Target, a bacterial glutaredoxin-like protein of the YruB family: MKVTVYSTTTCPFCRMLRDYLYSKSIQYEDVLLEEHPDRVDEAVSNSAHMGVPVTVVINDDGSKQTVIGFNKEKLDQIFK

Starting antibody Fv: VH: QVQLVQSGAEVKKPGASVKVSCKAFGYTSTFDAIHWVRQAPGQGLEWVGWIYRGAPITRYAQKFQGRVTMTRDTSISTAYMELSRLRSDDTAVYYCARQDDLPNEGLDSWGQGTMVTVSS VL: DIQMTQSPSSVSASVGDRVTIACQASQYVGYDLNWYQQRPGKAPQLLIYAASRLHSGVPSRFSGSGSGTDFTLTINSLQPEDFATYYCQQLLEPPYTFGGGTKLEIK

Binder residues carry H: (heavy chain) or L: (light chain), target residues have no prefix, and numbering is sequential along each chain. The heavy chain covers helix residues V40, D41, V44 and S45 and the loop from A48 to M50. The light chain reaches P12, F13, H49 and strand residue I68. All structures and outcomes here are computed, not measured.

## Trial 1: L:L92Y

L:L92 in CDR-L3 rests against I68. Our read on L:L92Y is a large predicted loss in affinity. The variant cannot be placed reliably on the target; tyrosine may be too bulky here.

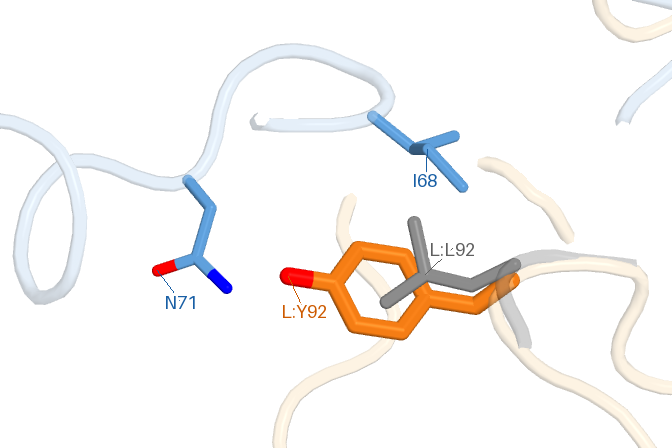
L:L92Y overlaid on the earlier pose near I68 and N71, with the old side chain gray, the new one orange and target residues blue. Only one of the repeated predictions is pictured each time, with dashes for its possible hydrogen bonds; some don't hold up in repeat predictions, and the text doesn't count them.

## Trial 2: H:Y52T

H:Y52 in CDR-H2 hydrogen-bonds to D41 and touches V44 and M50. For H:Y52T, predicted binding is lower. The new contacts are uncertain, but threonine is probably too short to span helix and loop.

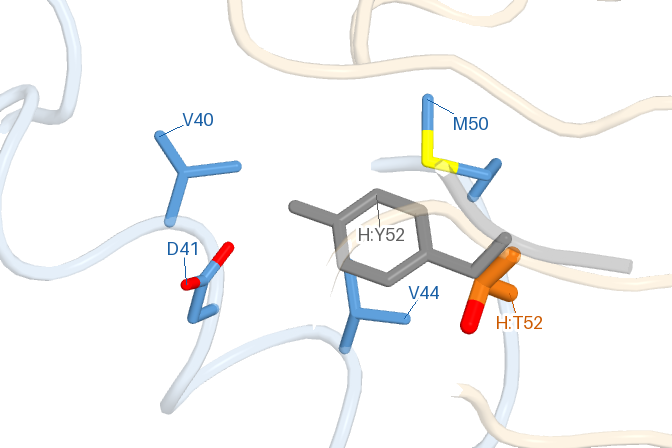
H:Y52T overlaid on the earlier pose near V40, D41, V44 and M50.

## Trial 3: H:Q99S

H:Q99 in CDR-H3 lies against M50 and hydrogen-bonds to its backbone. If H:Q99S is introduced, binding is expected to suffer. No dependable structure emerges, though serine plausibly lacks glutamine's reach.

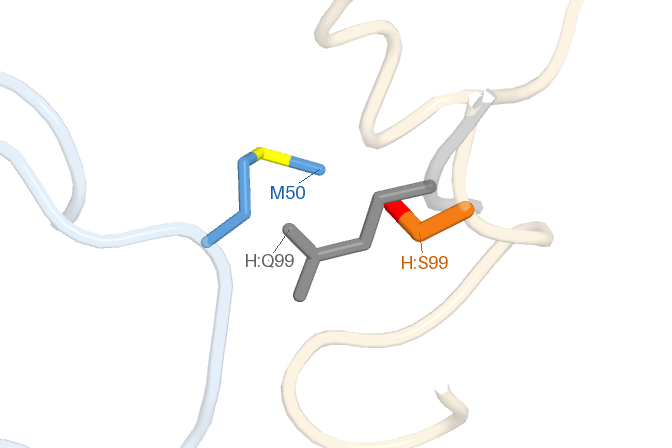
H:Q99S overlaid on the earlier pose beside M50.

## Trial 4: L:L92K

L:L92K puts a charge in place of the leucine touching I68. Computed against the running best, the outcome is strongly negative for binding. The pose is uncertain. Together with trial 1, this suggests that I68 prefers a modest, nonpolar neighbor.

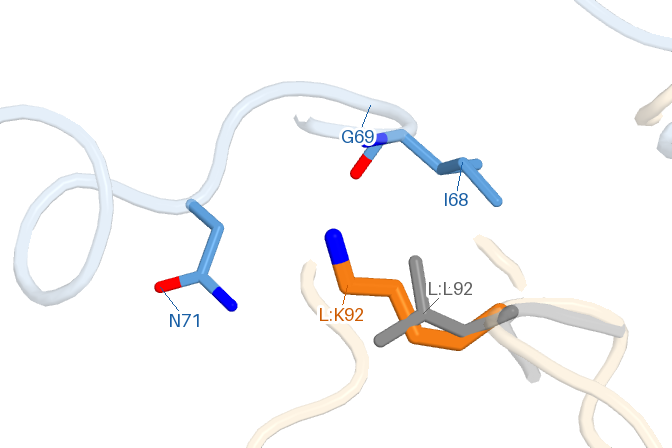
L:L92K overlaid on the earlier pose near I68, G69 and N71.

## Trial 5: H:Y52F/H:D100L

H:Y52 loses the hydroxyl it offers D41, and H:D100, which grazes M50 from CDR-H3, becomes leucine. Relative to the running best, the pair is predicted to bind worse. Its contacts are unresolved. The missing hydrogen bond may matter, but either mutation could be responsible.

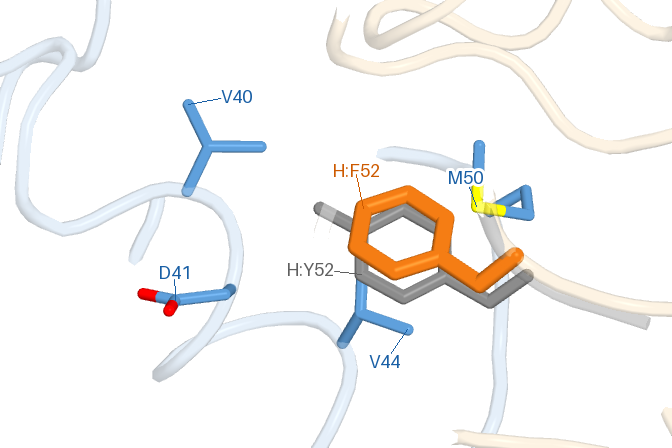
H:Y52F with V40, D41, V44 and M50.

## Trial 6: L:E93N

L:E93 in CDR-L3 has no consistent contact with the target. Our read on L:E93N is a large drop in modelled affinity. The variant has no reliable pose, and the contacts do not explain the drop. The starting design remains the running best.

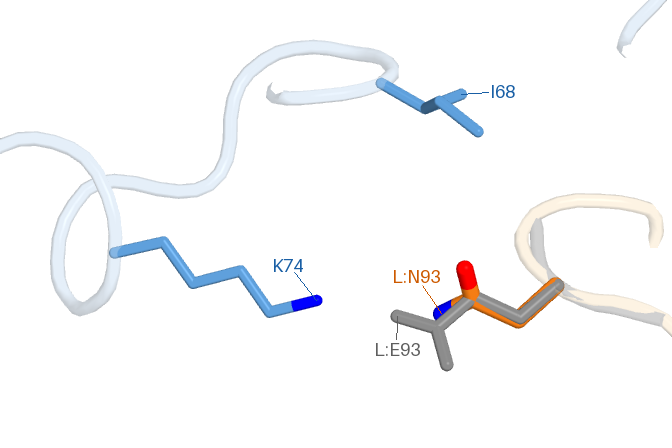
L:E93N overlaid on the earlier pose near I68 and K74.

## Trial 7: H:D32Y

H:D32 in CDR-H1 only brushes M50. For H:D32Y, predicted binding is higher, and the mutation is carried forward. Tyrosine also hardly reaches M50, but H:L102 now meets V40. The benefit may be indirect, perhaps through the positioning of CDR-H3.

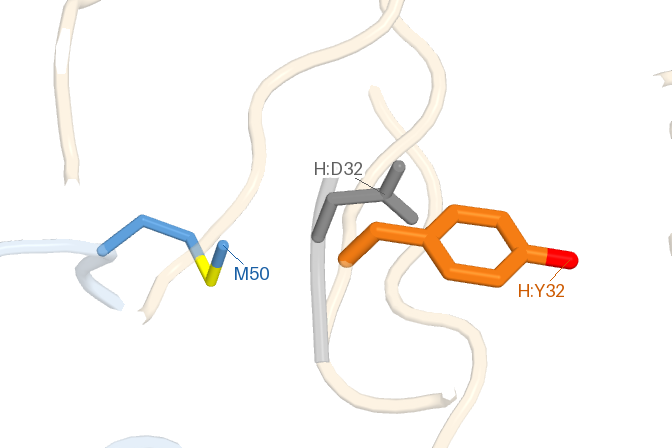
H:D32Y beside M50.

## Trial 8: H:Y32F/L:Y31F

Hydroxyls are removed from H:Y32, at the edge of M50, and from L:Y31, which touches F13 from CDR-L1. If both mutations are introduced, the computed verdict is severe impairment. With no trustworthy structure, the cause is unclear, and neither mutation can be singled out.

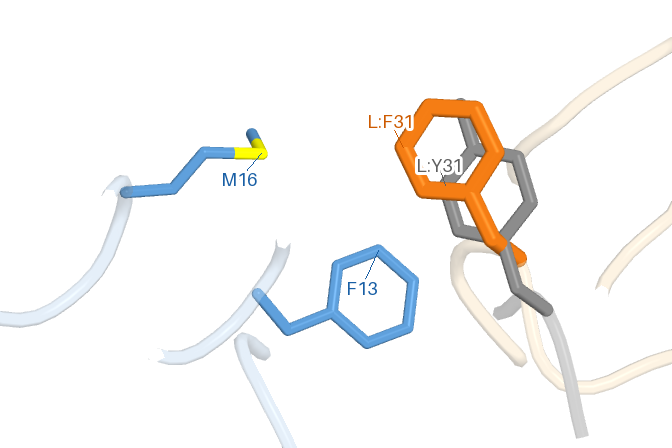
L:Y31F with F13 and M16.

## Trial 9: H:F31M/H:W50L

H:F31 in CDR-H1 contacts P37, V40 and D41, while H:W50 in CDR-H2 covers A48, H49 and M50. Computed against the running best, H:F31M/H:W50L is strongly negative for binding. The new arrangement is uncertain. Leucine may cover the loop less well than tryptophan's broad ring, though the effects cannot be separated.

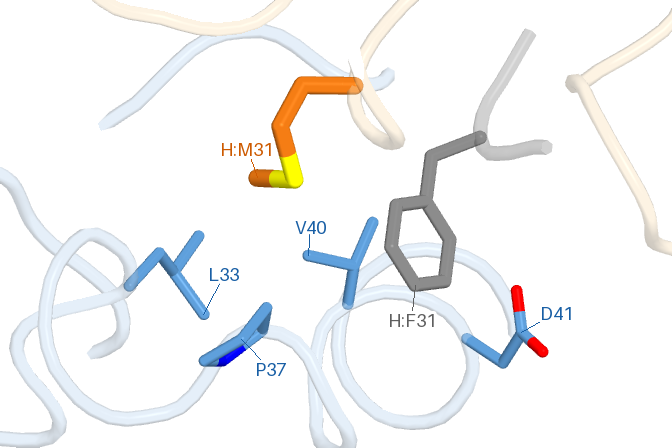
H:F31M with target residues L33, P37, V40 and D41.

## Trial 10: H:D101Y

H:D101 in CDR-H3 sits against V40 and M50. Relative to the running best, H:D101Y is predicted to bind better, and it is kept.

Tyrosine retains those contacts, adds target L33, V44, G51 and V52, and hydrogen-bonds to the G51 backbone. V44 gains H:W50 but loses H:I57, H:L102 leaves V40, and L:Y28 loses its hydrogen bond to the F70 backbone. This hydrophobic patch probably suits an uncharged side chain better than a carboxylate, which is costly to bury.

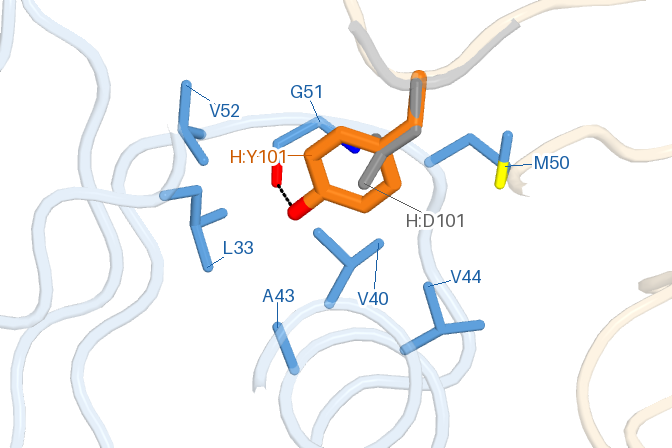
H:D101Y with target residues L33, V40, V44, M50, G51 and V52.

## Trial 11: H:Y52M

H:Y52 still links D41, V44 and M50. Our read on H:Y52M is a large predicted loss in affinity. No clear pose results. Methionine offers neither a rigid ring nor a hydrogen-bond donor, and the variants at this position suggest both may matter.

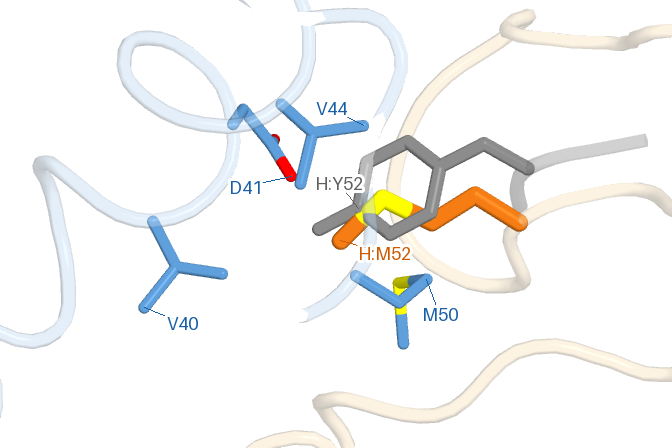
H:Y52M with V40, D41, V44 and M50.

## Trial 12: L:Y31E

L:Y31 leans on F13. For L:Y31E, predicted binding is about steady, and the running best keeps tyrosine. Glutamate also touches F13, possibly through its methylene groups, so this contact does not seem to need a ring.

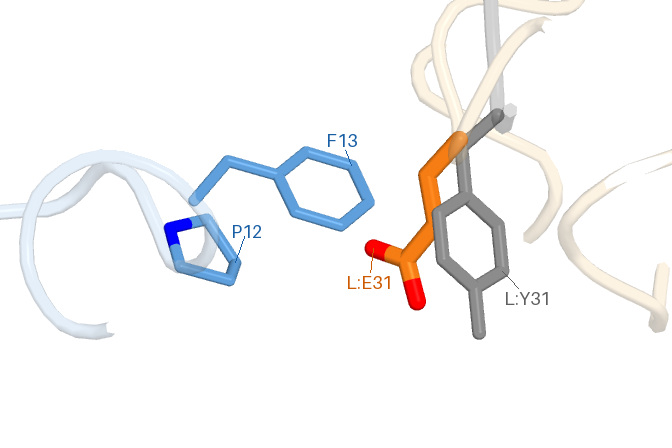
L:Y31E with P12 and F13.

## Trial 13: H:F31H/H:Y101V

H:F31 now touches P37 and V40, and H:Y101 fills the patch around V40 and M50. If H:F31H/H:Y101V is introduced, the computed verdict is improved binding. Both mutations are carried forward.

H:H31 keeps V40, while H:V101 keeps only V40 and M50. V44 regains H:I57 and loses H:W50, H:L102 meets E34, and L:R53 hydrogen-bonds to the T10 backbone. A smaller nonpolar residue at H:101 may let its neighbors settle closer, but the credit belongs to the pair.

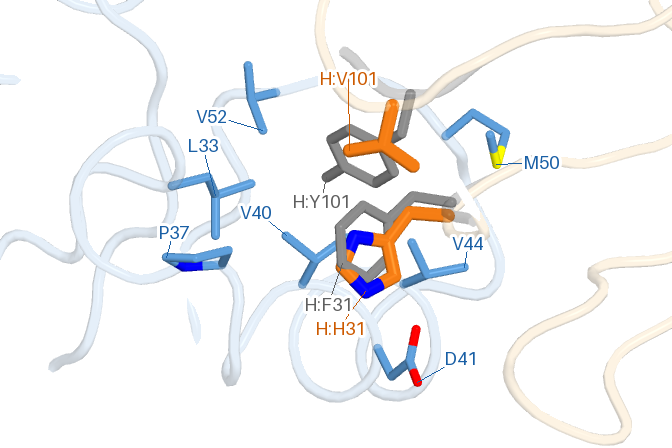
H:F31H/H:Y101V with target residues L33, P37, V40, D41, V44, M50 and V52.

## Trial 14: H:D100M

H:D100 makes only glancing contact with M50. Computed against the running best, H:D100M is roughly flat for binding and is not kept. Methionine likewise skims M50, and H:I57 loses V44. The side chain probably lies too far out to add useful packing.

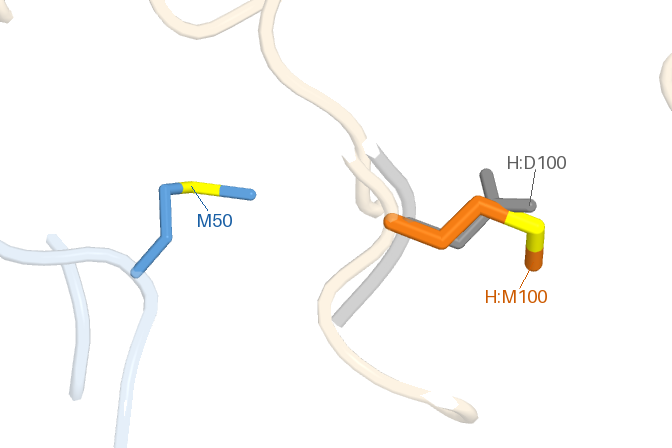
H:D100M beside M50.

## Trial 15: H:A33L

H:A33 in CDR-H1 sits directly against M50. Relative to the running best, H:A33L is predicted to bind far worse. Leucine still touches M50, but H:W50 and H:Y52 no longer do. H:L102 also loses E34, while H:R59 gains A48. The added bulk probably crowds M50 away from the aromatic rings.

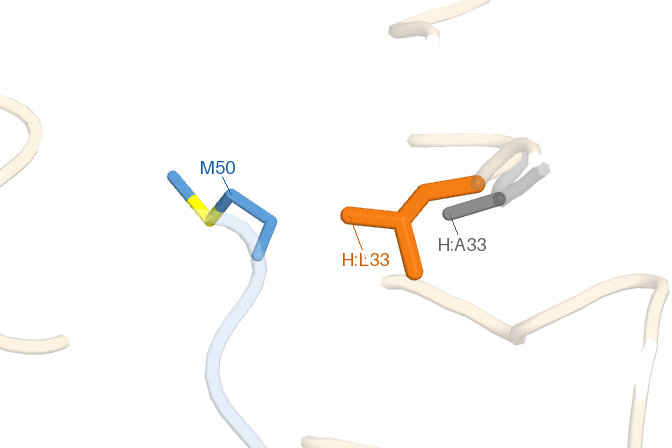
H:A33L beside M50.

## Overall best design

The best design comes from trial 13 and differs from the start by H:F31H/H:D32Y/H:D101V. It is predicted to bind far better than the start, with moderate confidence in the modelled interface.

Final sequence: VH: QVQLVQSGAEVKKPGASVKVSCKAFGYTSTHYAIHWVRQAPGQGLEWVGWIYRGAPITRYAQKFQGRVTMTRDTSISTAYMELSRLRSDDTAVYYCARQDVLPNEGLDSWGQGTMVTVSS VL: DIQMTQSPSSVSASVGDRVTIACQASQYVGYDLNWYQQRPGKAPQLLIYAASRLHSGVPSRFSGSGSGTDFTLTINSLQPEDFATYYCQQLLEPPYTFGGGTKLEIK

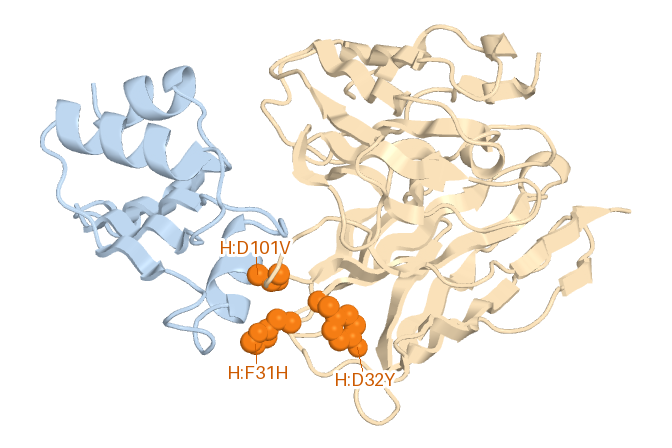
The final complex, with the target pale blue, the binder pale orange and side chains that differ from the start as orange spheres.

## What this target wants

The predictions favor a close fit around M50: a small H:A33, aromatic H:W50 and H:Y52, and the long polar H:Q99. Tyrosine is preferred at H:52, where it also hydrogen-bonds to D41. At H:101, facing V40 and M50, they favor an uncharged side chain with nonpolar surface, either tyrosine or, alongside H:H31, valine. Tyrosine also outperforms aspartate at H:32 despite little direct contact.

Around this core in the final model, H:I57 covers V44, S45 and A48. Hydrogen bonds join L:Y96 to target H49, H:N104 to the M50 backbone and L:R53 to the T10 backbone, although these binder positions are untested.

The predictions argue against bulk at H:33, a carboxylate at H:101, shortening H:Q99 and replacing H:Y52. They also favor retaining L:L92 and L:E93, even though neither makes steady contact in the final model. Glutamate at L:31 and methionine at H:100 are tolerated but bring no predicted gain.